Our target is a MarR family transcriptional regulator from Micrococcales.

Target sequence: MDAKNLHALDDAIHSFRIATQRPSYHRWILDGLGFDGGIASVRVLRAVARLTTDDGGPSIGRVAAELGVKHSTASRLIDNTVKGSLLVKSVCGDDKRHTRLSLSAQGDAVLEQATVRRRQVIAEATADWDDHDVTKLAELLHRLSFSIDERFVQS

Starting minibinder: KKRGKDMTREEFEEIAREWVRKLKERRGRALTRGEKKTLAYLFMYDYEVNDFEYIFDIFKKVSR

Computed backbone of the complex, before any changes:
């Protein structure tokens, strides 16, 4: 691979992360959702929804890893989200090490609405793009993300 | 290189089942919803099928 193409891709990924981490962007996503948990609660809801398997919802530790934070930080964010009635803890069988997380109906609704608003930003940003370019970008991002996950998600 | 418009749902399910089997083996656990979504998108791109909900439903079904 040509080194300048690799550098351009690396710079593009970084620029995209900066744009989507801005507080003003998060405030716009949250505007009108009718809860006081902030973007951190939405991130918790999204992680729980994403990490759920046919065997049930994720543990606190799995959410911590997904968010890239310490277990204690994830536990605090989760507790705040439970207090907001968006998330439910349940204990499977024999002890607290099997705590499982799931979205409440209210949590599902908040997550859905945040998703609609985020997609509106994407739609506006790409409004004059060729549809083929949008599809190709999505394909390549999914391929890149999967390849990185294959190396690091289990090590 | 196969085109999705020449394939039946049963043919898609057979291929998707193999993708799920391989990933489950590599993960050592059931697949997350996020992993099923990712496989669905990759499948759409490989077979040129522009219907996420249809393909995602297939992956949810074959993952059980």
């Amino acid at each position: 691979m040509d080194a300048k193409n690799l550098h351009a891709l690396d710079d593009a990924i970084h620029s995209f992360r900066i744009a989507t981490q801005r507080p003003s962007y998060h405030r716009w996503i949250l505007d009108g959702l009718g809860f006081d948990g902030g973007i951190a609660s939405v991130r918790v809801l999204r992680a729980v929804a994403r990490l759920t398997t046919d065997d049930g919802g994720p543990s606190i530790g799995r959410v911590a890893a997904e968010l890239g934070v310490k277990h204690s930080t994830a536990s605090r964010l989760i507790d705040n989200t439970v207090k907001g009635s968006l998330l439910v803890k349940s204990v499977c069988g024999d002890d607290k090490r099997h705590t499982r997380l799931s979205l409440s109906a209210q949590g599902d609704a908040v997550l859905e609405q945040a998703t609609v608003r985020r997609r509106q930003v994407i739609a506006e940003a790409t409004a004059d793009w060729d549809d083929h370019d949008v599809t190709k970008l999505a394909e390549l991002l999914h391929r890149l993300s999967f390849s990185i996950d294959e190396r690091f998600v289990q090590s | 290189k196969k085109r999705g418009k020449d394939m039946t749902r049963e043919e898609f399910e057979e291929i998707a089942r193999e993708w799920v089997r391989k990933l489950k083996e590599r993960r050592g656990r059931a697949l997350t919803r996020g992993e099923k979504k990712t496989l669905a998108y990759l499948f759409m791109y490989d077979y040129e099928v522009n219907d996420f909900e249809y393909i995602f439903d297939i992956f949810k079904k074959v993952s059980r």

Every structure and every change in binding here comes from computer prediction, with nothing measured at the bench.

We begin with two swaps in the binder, threonine 32 to leucine and leucine 42 to tryptophan, and predicted affinity decreases sharply. In the starting design, Thr32 sits in a loop, hydrogen bonding to the backbone of the target's Arg50 and resting on its Leu51 and Thr53. Leu42, on the binder's second helix, nestles against the target's His142, Arg143 and Phe146. The variant has no reliable bound structure. Tryptophan may be too bulky, but either swap could be responsible, and we keep neither.

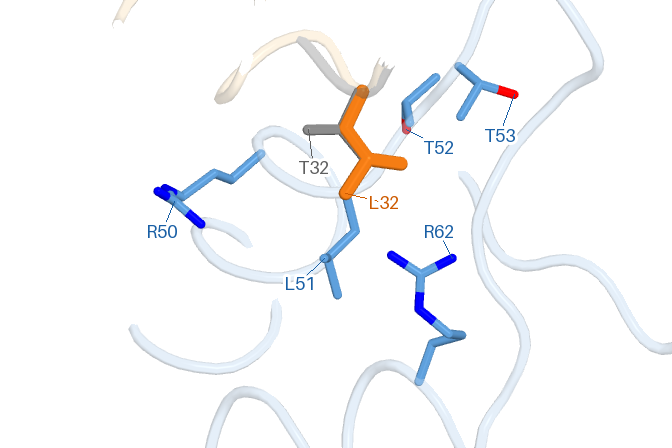
Threonine 32 to leucine, overlaid on the earlier pose, with the old side chain gray, the new one orange, and target residues including Arg50, Leu51 and Thr53 blue. Here and below, any dashes link polar atoms that lie close in one sampled model; a bond that most other predictions lack is treated as absent in the text.

Next comes tyrosine 45 to phenylalanine, which leaves predicted affinity about the same. This second-helix ring still lies against the target's Ala138 and Glu139 but loses its packing and hydrogen bond with His142. Meanwhile, the binder's Asp46 gains a salt bridge to the target's Arg143. The hydroxyl seems dispensable, or its loss is offset. Tyr45 stays.

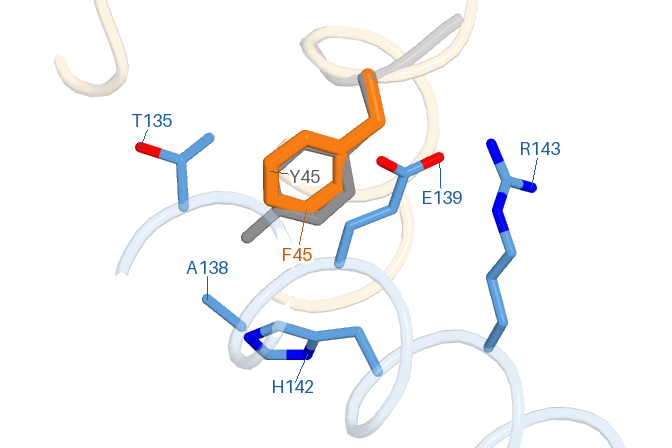
Tyrosine 45 to phenylalanine, beside the target's Ala138, Glu139 and His142.

On the first helix, leucine 23 to phenylalanine makes no real difference to predicted affinity. Leucine only grazes the target's Glu150, whereas the ring reaches its Phe146. The Asp46 bridge appears again, but the binder's Thr38 and Tyr45 lose contact with the target's Phe146 and Ala138, respectively. Gains and losses may cancel, and we retain leucine.

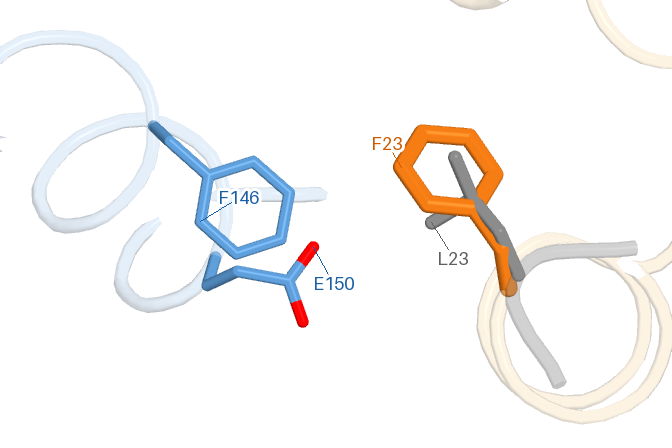
Leucine 23 to phenylalanine, with the target's Phe146 and Glu150.

With serine 63 to alanine, on the third helix, predicted affinity holds steady. Either residue merely brushes the target's Asp54, so this position probably contributes little. Once more the Asp46 bridge forms and Tyr45 slips off the target's Ala138. The swap is set aside.

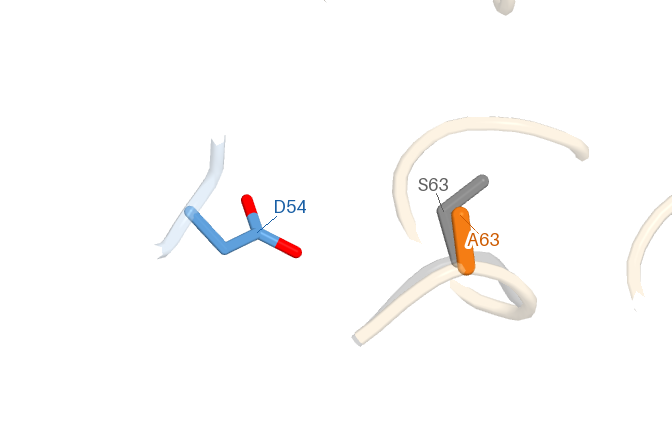
Serine 63 to alanine, near the target's Asp54.

Now take arginine 33 to tyrosine. Predicted affinity is essentially unchanged. At the start of the second helix, both residues make backbone-to-backbone hydrogen bonds with the target's Arg50 and Thr52, which likely explains why such different side chains are tolerated. The starting design remains the current lead.

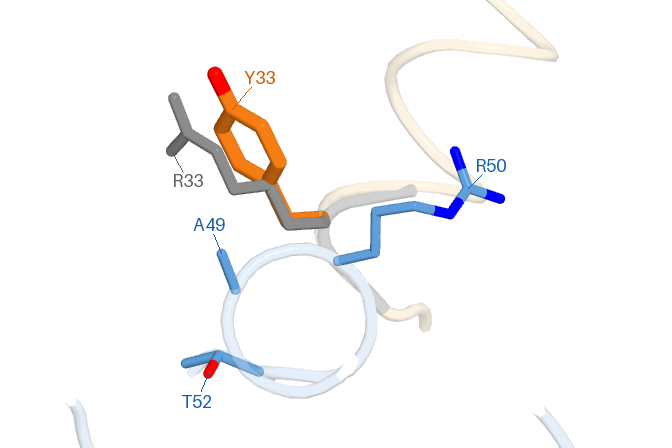
Arginine 33 to tyrosine, alongside the target's Ala49, Arg50 and Thr52.

The next step is tyrosine 41 to phenylalanine, and predicted affinity increases. With or without its hydroxyl, this second-helix ring leans on the target's His142. Elsewhere, the binder's Lys37 approaches the similarly charged Arg50 of the target, and the Asp46 bridge forms, as it also does in steps that bring no gain. The contacts therefore offer no clear explanation. Phe41 joins the current lead.

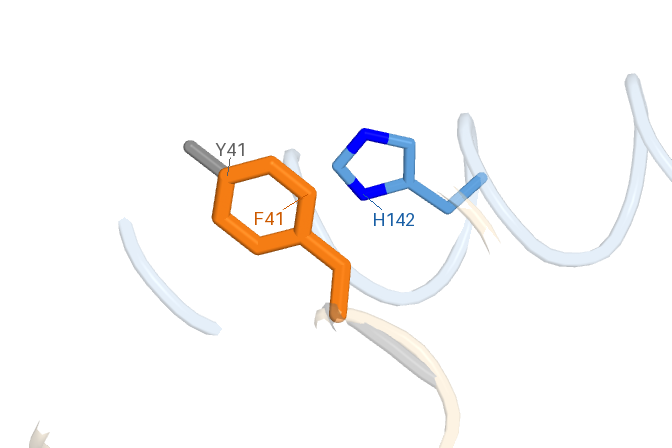
Tyrosine 41 to phenylalanine, against the target's His142.

From there, we swap tyrosine 45 to arginine, and predicted affinity decreases steeply. Tyrosine lies against the target's Glu139 and His142 and hydrogen bonds to the histidine, while the arginine variant cannot be placed with confidence. Given that phenylalanine is tolerated, the site seems to prefer an aromatic ring to a flexible, charged chain, even with a glutamate nearby. We keep tyrosine.

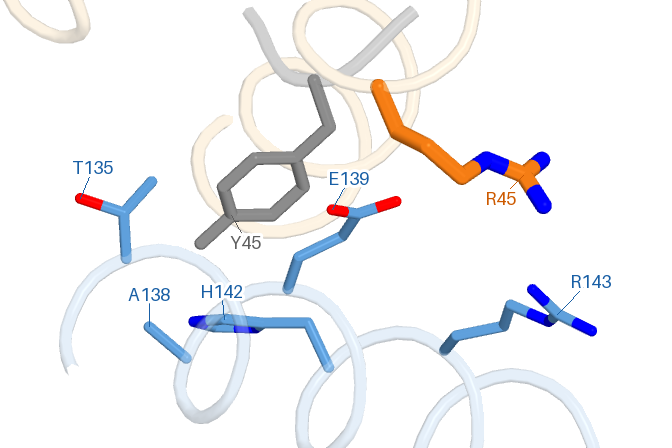
Tyrosine 45 to arginine, with the target's Glu139, His142 and Arg143.

Back in the loop, threonine 32 to phenylalanine increases predicted affinity. Threonine's hydrogen bond to the backbone of the target's Arg50 goes, but the ring keeps the contact with Leu51 and extends across the target's Thr53 and Arg62. The binder's Lys37 also moves clear of that Arg50. Broader packing plausibly outweighs the lost bond, and we carry Phe32 forward.

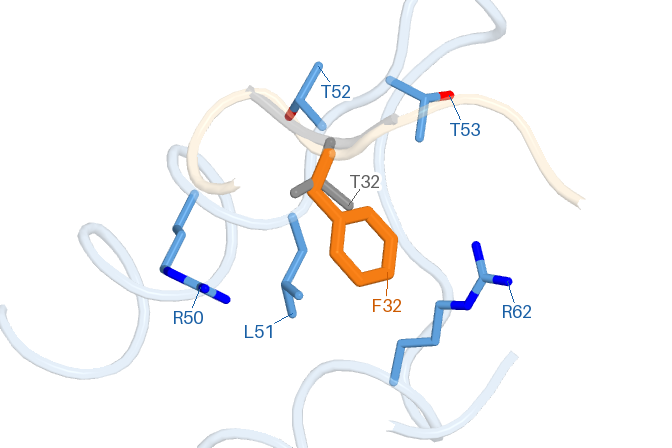
Threonine 32 to phenylalanine, among the target's Arg50, Leu51, Thr53 and Arg62.

What about leucine 42 to valine? The result is a large decrease in predicted affinity. Leucine spans the target's His142, Arg143 and Phe146, and the shorter valine reaches only Arg143. Its neighbors Thr38 and Phe41 find new contacts, but Tyr45 lets go of the target's His142 and the Asp46 bridge breaks. Leucine's reach appears to help seat this helix, and Leu42 stays.

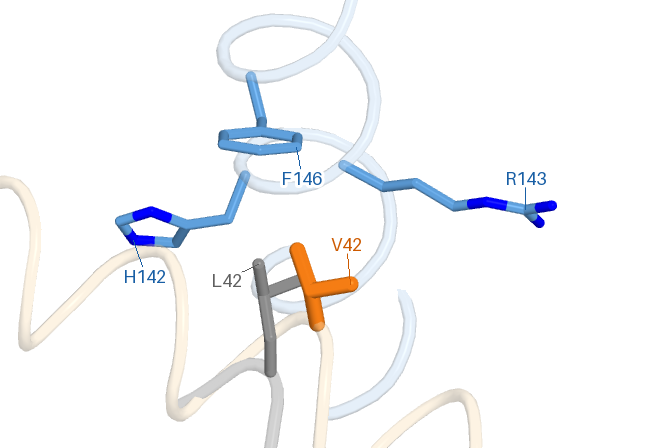
Leucine 42 to valine, facing the target's His142, Arg143 and Phe146.

We then pair arginine 26 to histidine with aspartate 46 to phenylalanine. Predicted affinity decreases greatly. On the first helix, Arg26 lies along the target's Glu150 and forms a salt bridge with it, where histidine offers only a hydrogen bond. On the second, Phe46 gives up the bridge to the target's Arg143 and finds no lasting partner. Tyr45 loses its hydrogen bond too. Losing charge pairs is a plausible cause, though we cannot divide the blame. Both swaps are dropped.

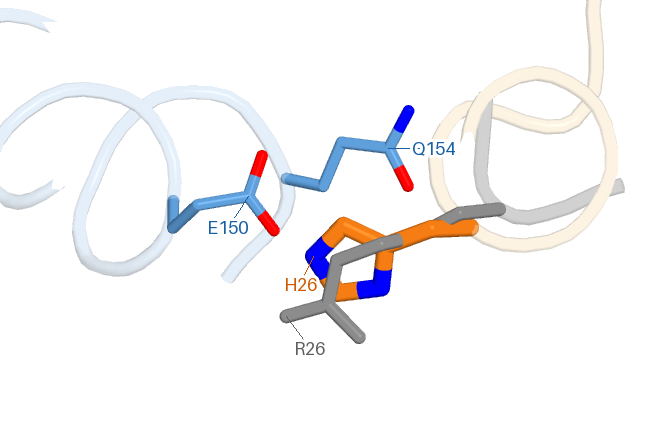
Arginine 26 to histidine, near the target's Glu150 and Gln154.

Another pair, arginine 26 to lysine and glycine 34 to tyrosine, increases predicted affinity. Lysine preserves the salt bridge to the target's Glu150, though without arginine's packing. Tyr34, early in the second helix, keeps glycine's backbone hydrogen bond to the target's Arg50, and adds packing against Arg50 and Leu51 and a hydrogen bond to the target's Asp149. The binder's Arg29 now bonds to the backbone of the target's Gln154, while Lys37 nears a like charge, the target's Arg119. Filling the space beside glycine looks helpful, but the swaps arrive together, and both enter the current lead.

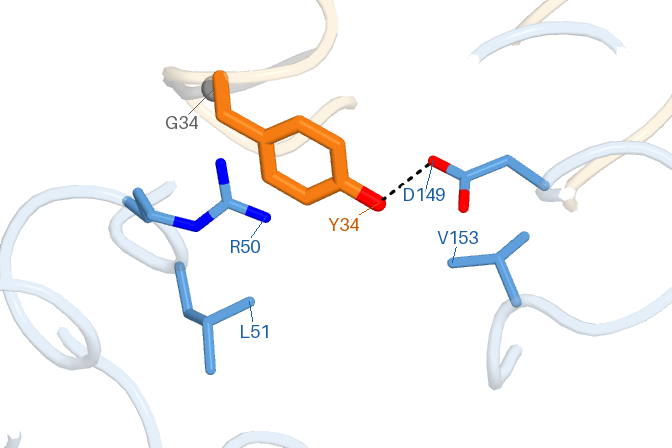
Glycine 34 to tyrosine, with the target's Arg50, Leu51, Asp149 and Val153.

When we combine phenylalanine 32 to leucine with tyrosine 45 to aspartate, predicted affinity decreases markedly. Leu32 holds the target's Leu51 but misses Thr53 and Arg62. Asp45 trades tyrosine's packing and hydrogen bond for salt bridges to the target's Lys136 and Arg143, and sits close to its negatively charged Glu139. The binder's Arg27 and Arg29 also lose their hold on the target's tail. The new bridges apparently cannot cover these costs, whichever swap matters more, and neither is kept.

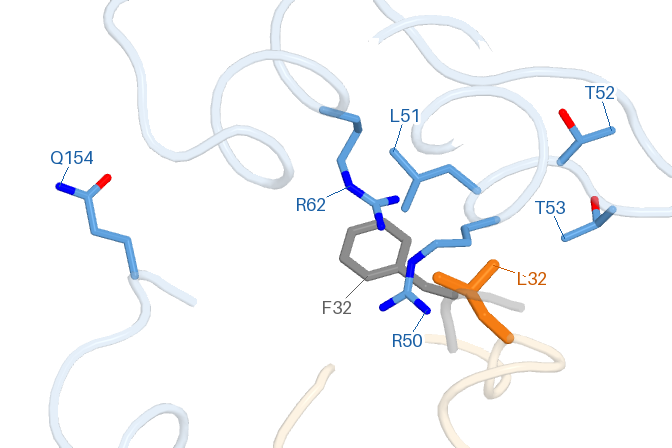
Phenylalanine 32 to leucine, beside the target's Leu51, Thr53 and Arg62.

Swapping glutamate 35 to lysine brings a steep decrease in predicted affinity. Glu35, on the second helix, hardly reaches the target's Val153, and the variant has no dependable binding arrangement, so direct contacts don't explain this. Reversing the charge might disturb an already positive stretch of the binder. We stay with glutamate.

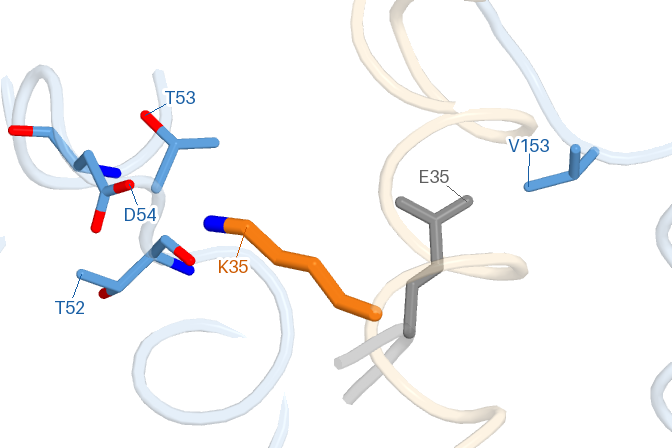
Glutamate 35 to lysine, overlaid on the earlier pose near the target's Thr52, Thr53, Asp54 and Val153.

Now we make phenylalanine 32 to threonine and tyrosine 34 to glycine, restoring both starting residues. Predicted affinity decreases by a wide margin. Threonine regains its hydrogen bond to the target's Arg50 backbone, but most of the packing made by the rings disappears, along with the bond to the target's Asp149 and Arg29's contacts with the target's tail. Lys26 is still present, so the rings matter as a pair, although their separate shares are unresolved. Both stay in the current lead.

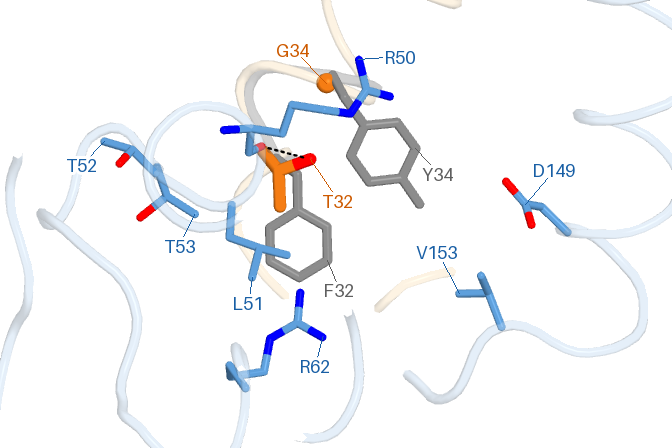
Phenylalanine 32 to threonine and tyrosine 34 to glycine, with the target's Arg50, Leu51, Thr53, Arg62 and Asp149.

With phenylalanine 12 to lysine and leucine 39 to isoleucine, predicted affinity increases. Position 12, on the first helix, has no consistent contact with the target in either form. At position 39, on the second, both side chains rest on the target's Phe146. The binder's Lys37 is no longer near the target's Arg119, which may ease repulsion, but the contacts don't settle which swap helps or why. We carry both forward.

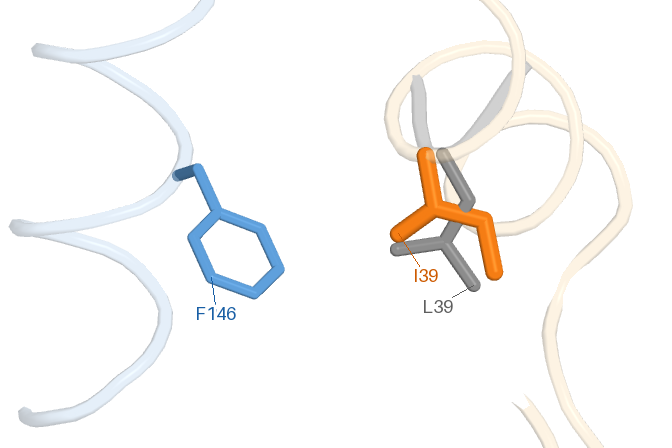
Leucine 39 to isoleucine, against the target's Phe146.

Then comes phenylalanine 32 to isoleucine, and predicted affinity decreases sharply. The ring covers the target's Leu51, Thr53, Arg62 and Gln154, whereas the isoleucine variant yields no trustworthy complex. Being hydrophobic seems insufficient here. Taken with the threonine and leucine variants, this suggests a site that favors a broad, flat ring. Phe32 stays.

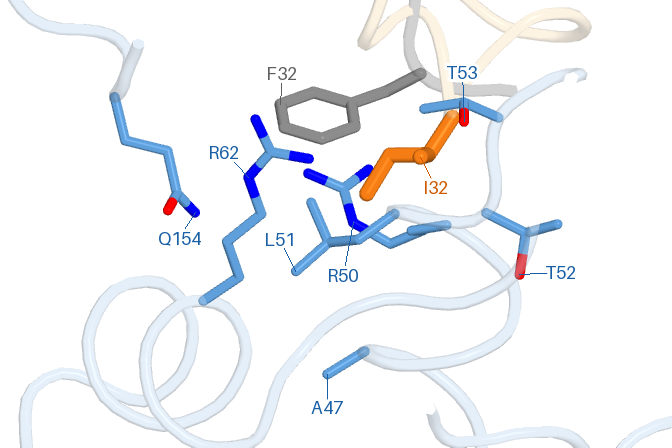
Phenylalanine 32 to isoleucine, overlaid on the earlier pose among the target's Leu51, Thr53, Arg62 and Gln154.

That leaves the current lead as our best design, with Lys12, Lys26, Phe32, Tyr34, Ile39 and Phe41 as its changes. Its interface is confidently modelled, and its predicted affinity is far above that of the start.

Final sequence: KKRGKDMTREEKEEIAREWVRKLKEKRGRALFRYEKKTIAFLFMYDYEVNDFEYIFDIFKKVSR

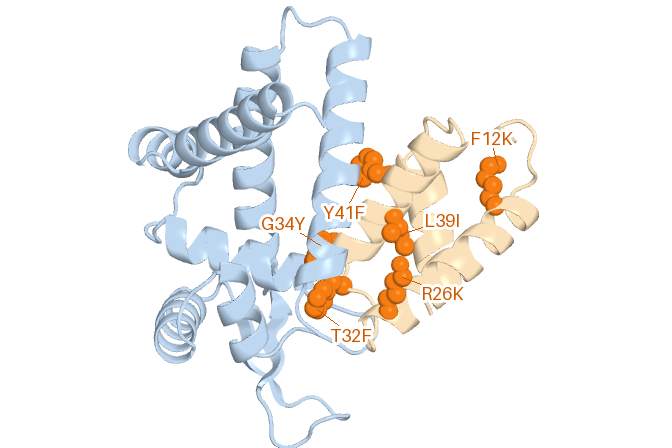
The whole final complex, with the target pale blue, the binder pale orange and side chains that differ from the start as orange spheres.

So what does this target want? The predictions favor aromatic rings at binder positions 32 and 34, spread around the target's Leu51, next to backbone hydrogen bonds from positions 33 and 34. Along the target helix bearing His142 and Phe146, they favor leucine at binder position 42, phenylalanine at 41 and an aromatic ring at 45, with a branched hydrophobic residue at 39 also part of the best interface. Charge pairs flank that packing, with positive side chains at 26 and 27 facing the target's Glu150 and aspartate at 46 facing its Arg143. The predictions argue against giving up the ring at 32, shortening Leu42, putting a charge at 45, swapping out the salt-bridging residues at 26 and 46 together, or reversing the charge of Glu35, however little it seems to touch.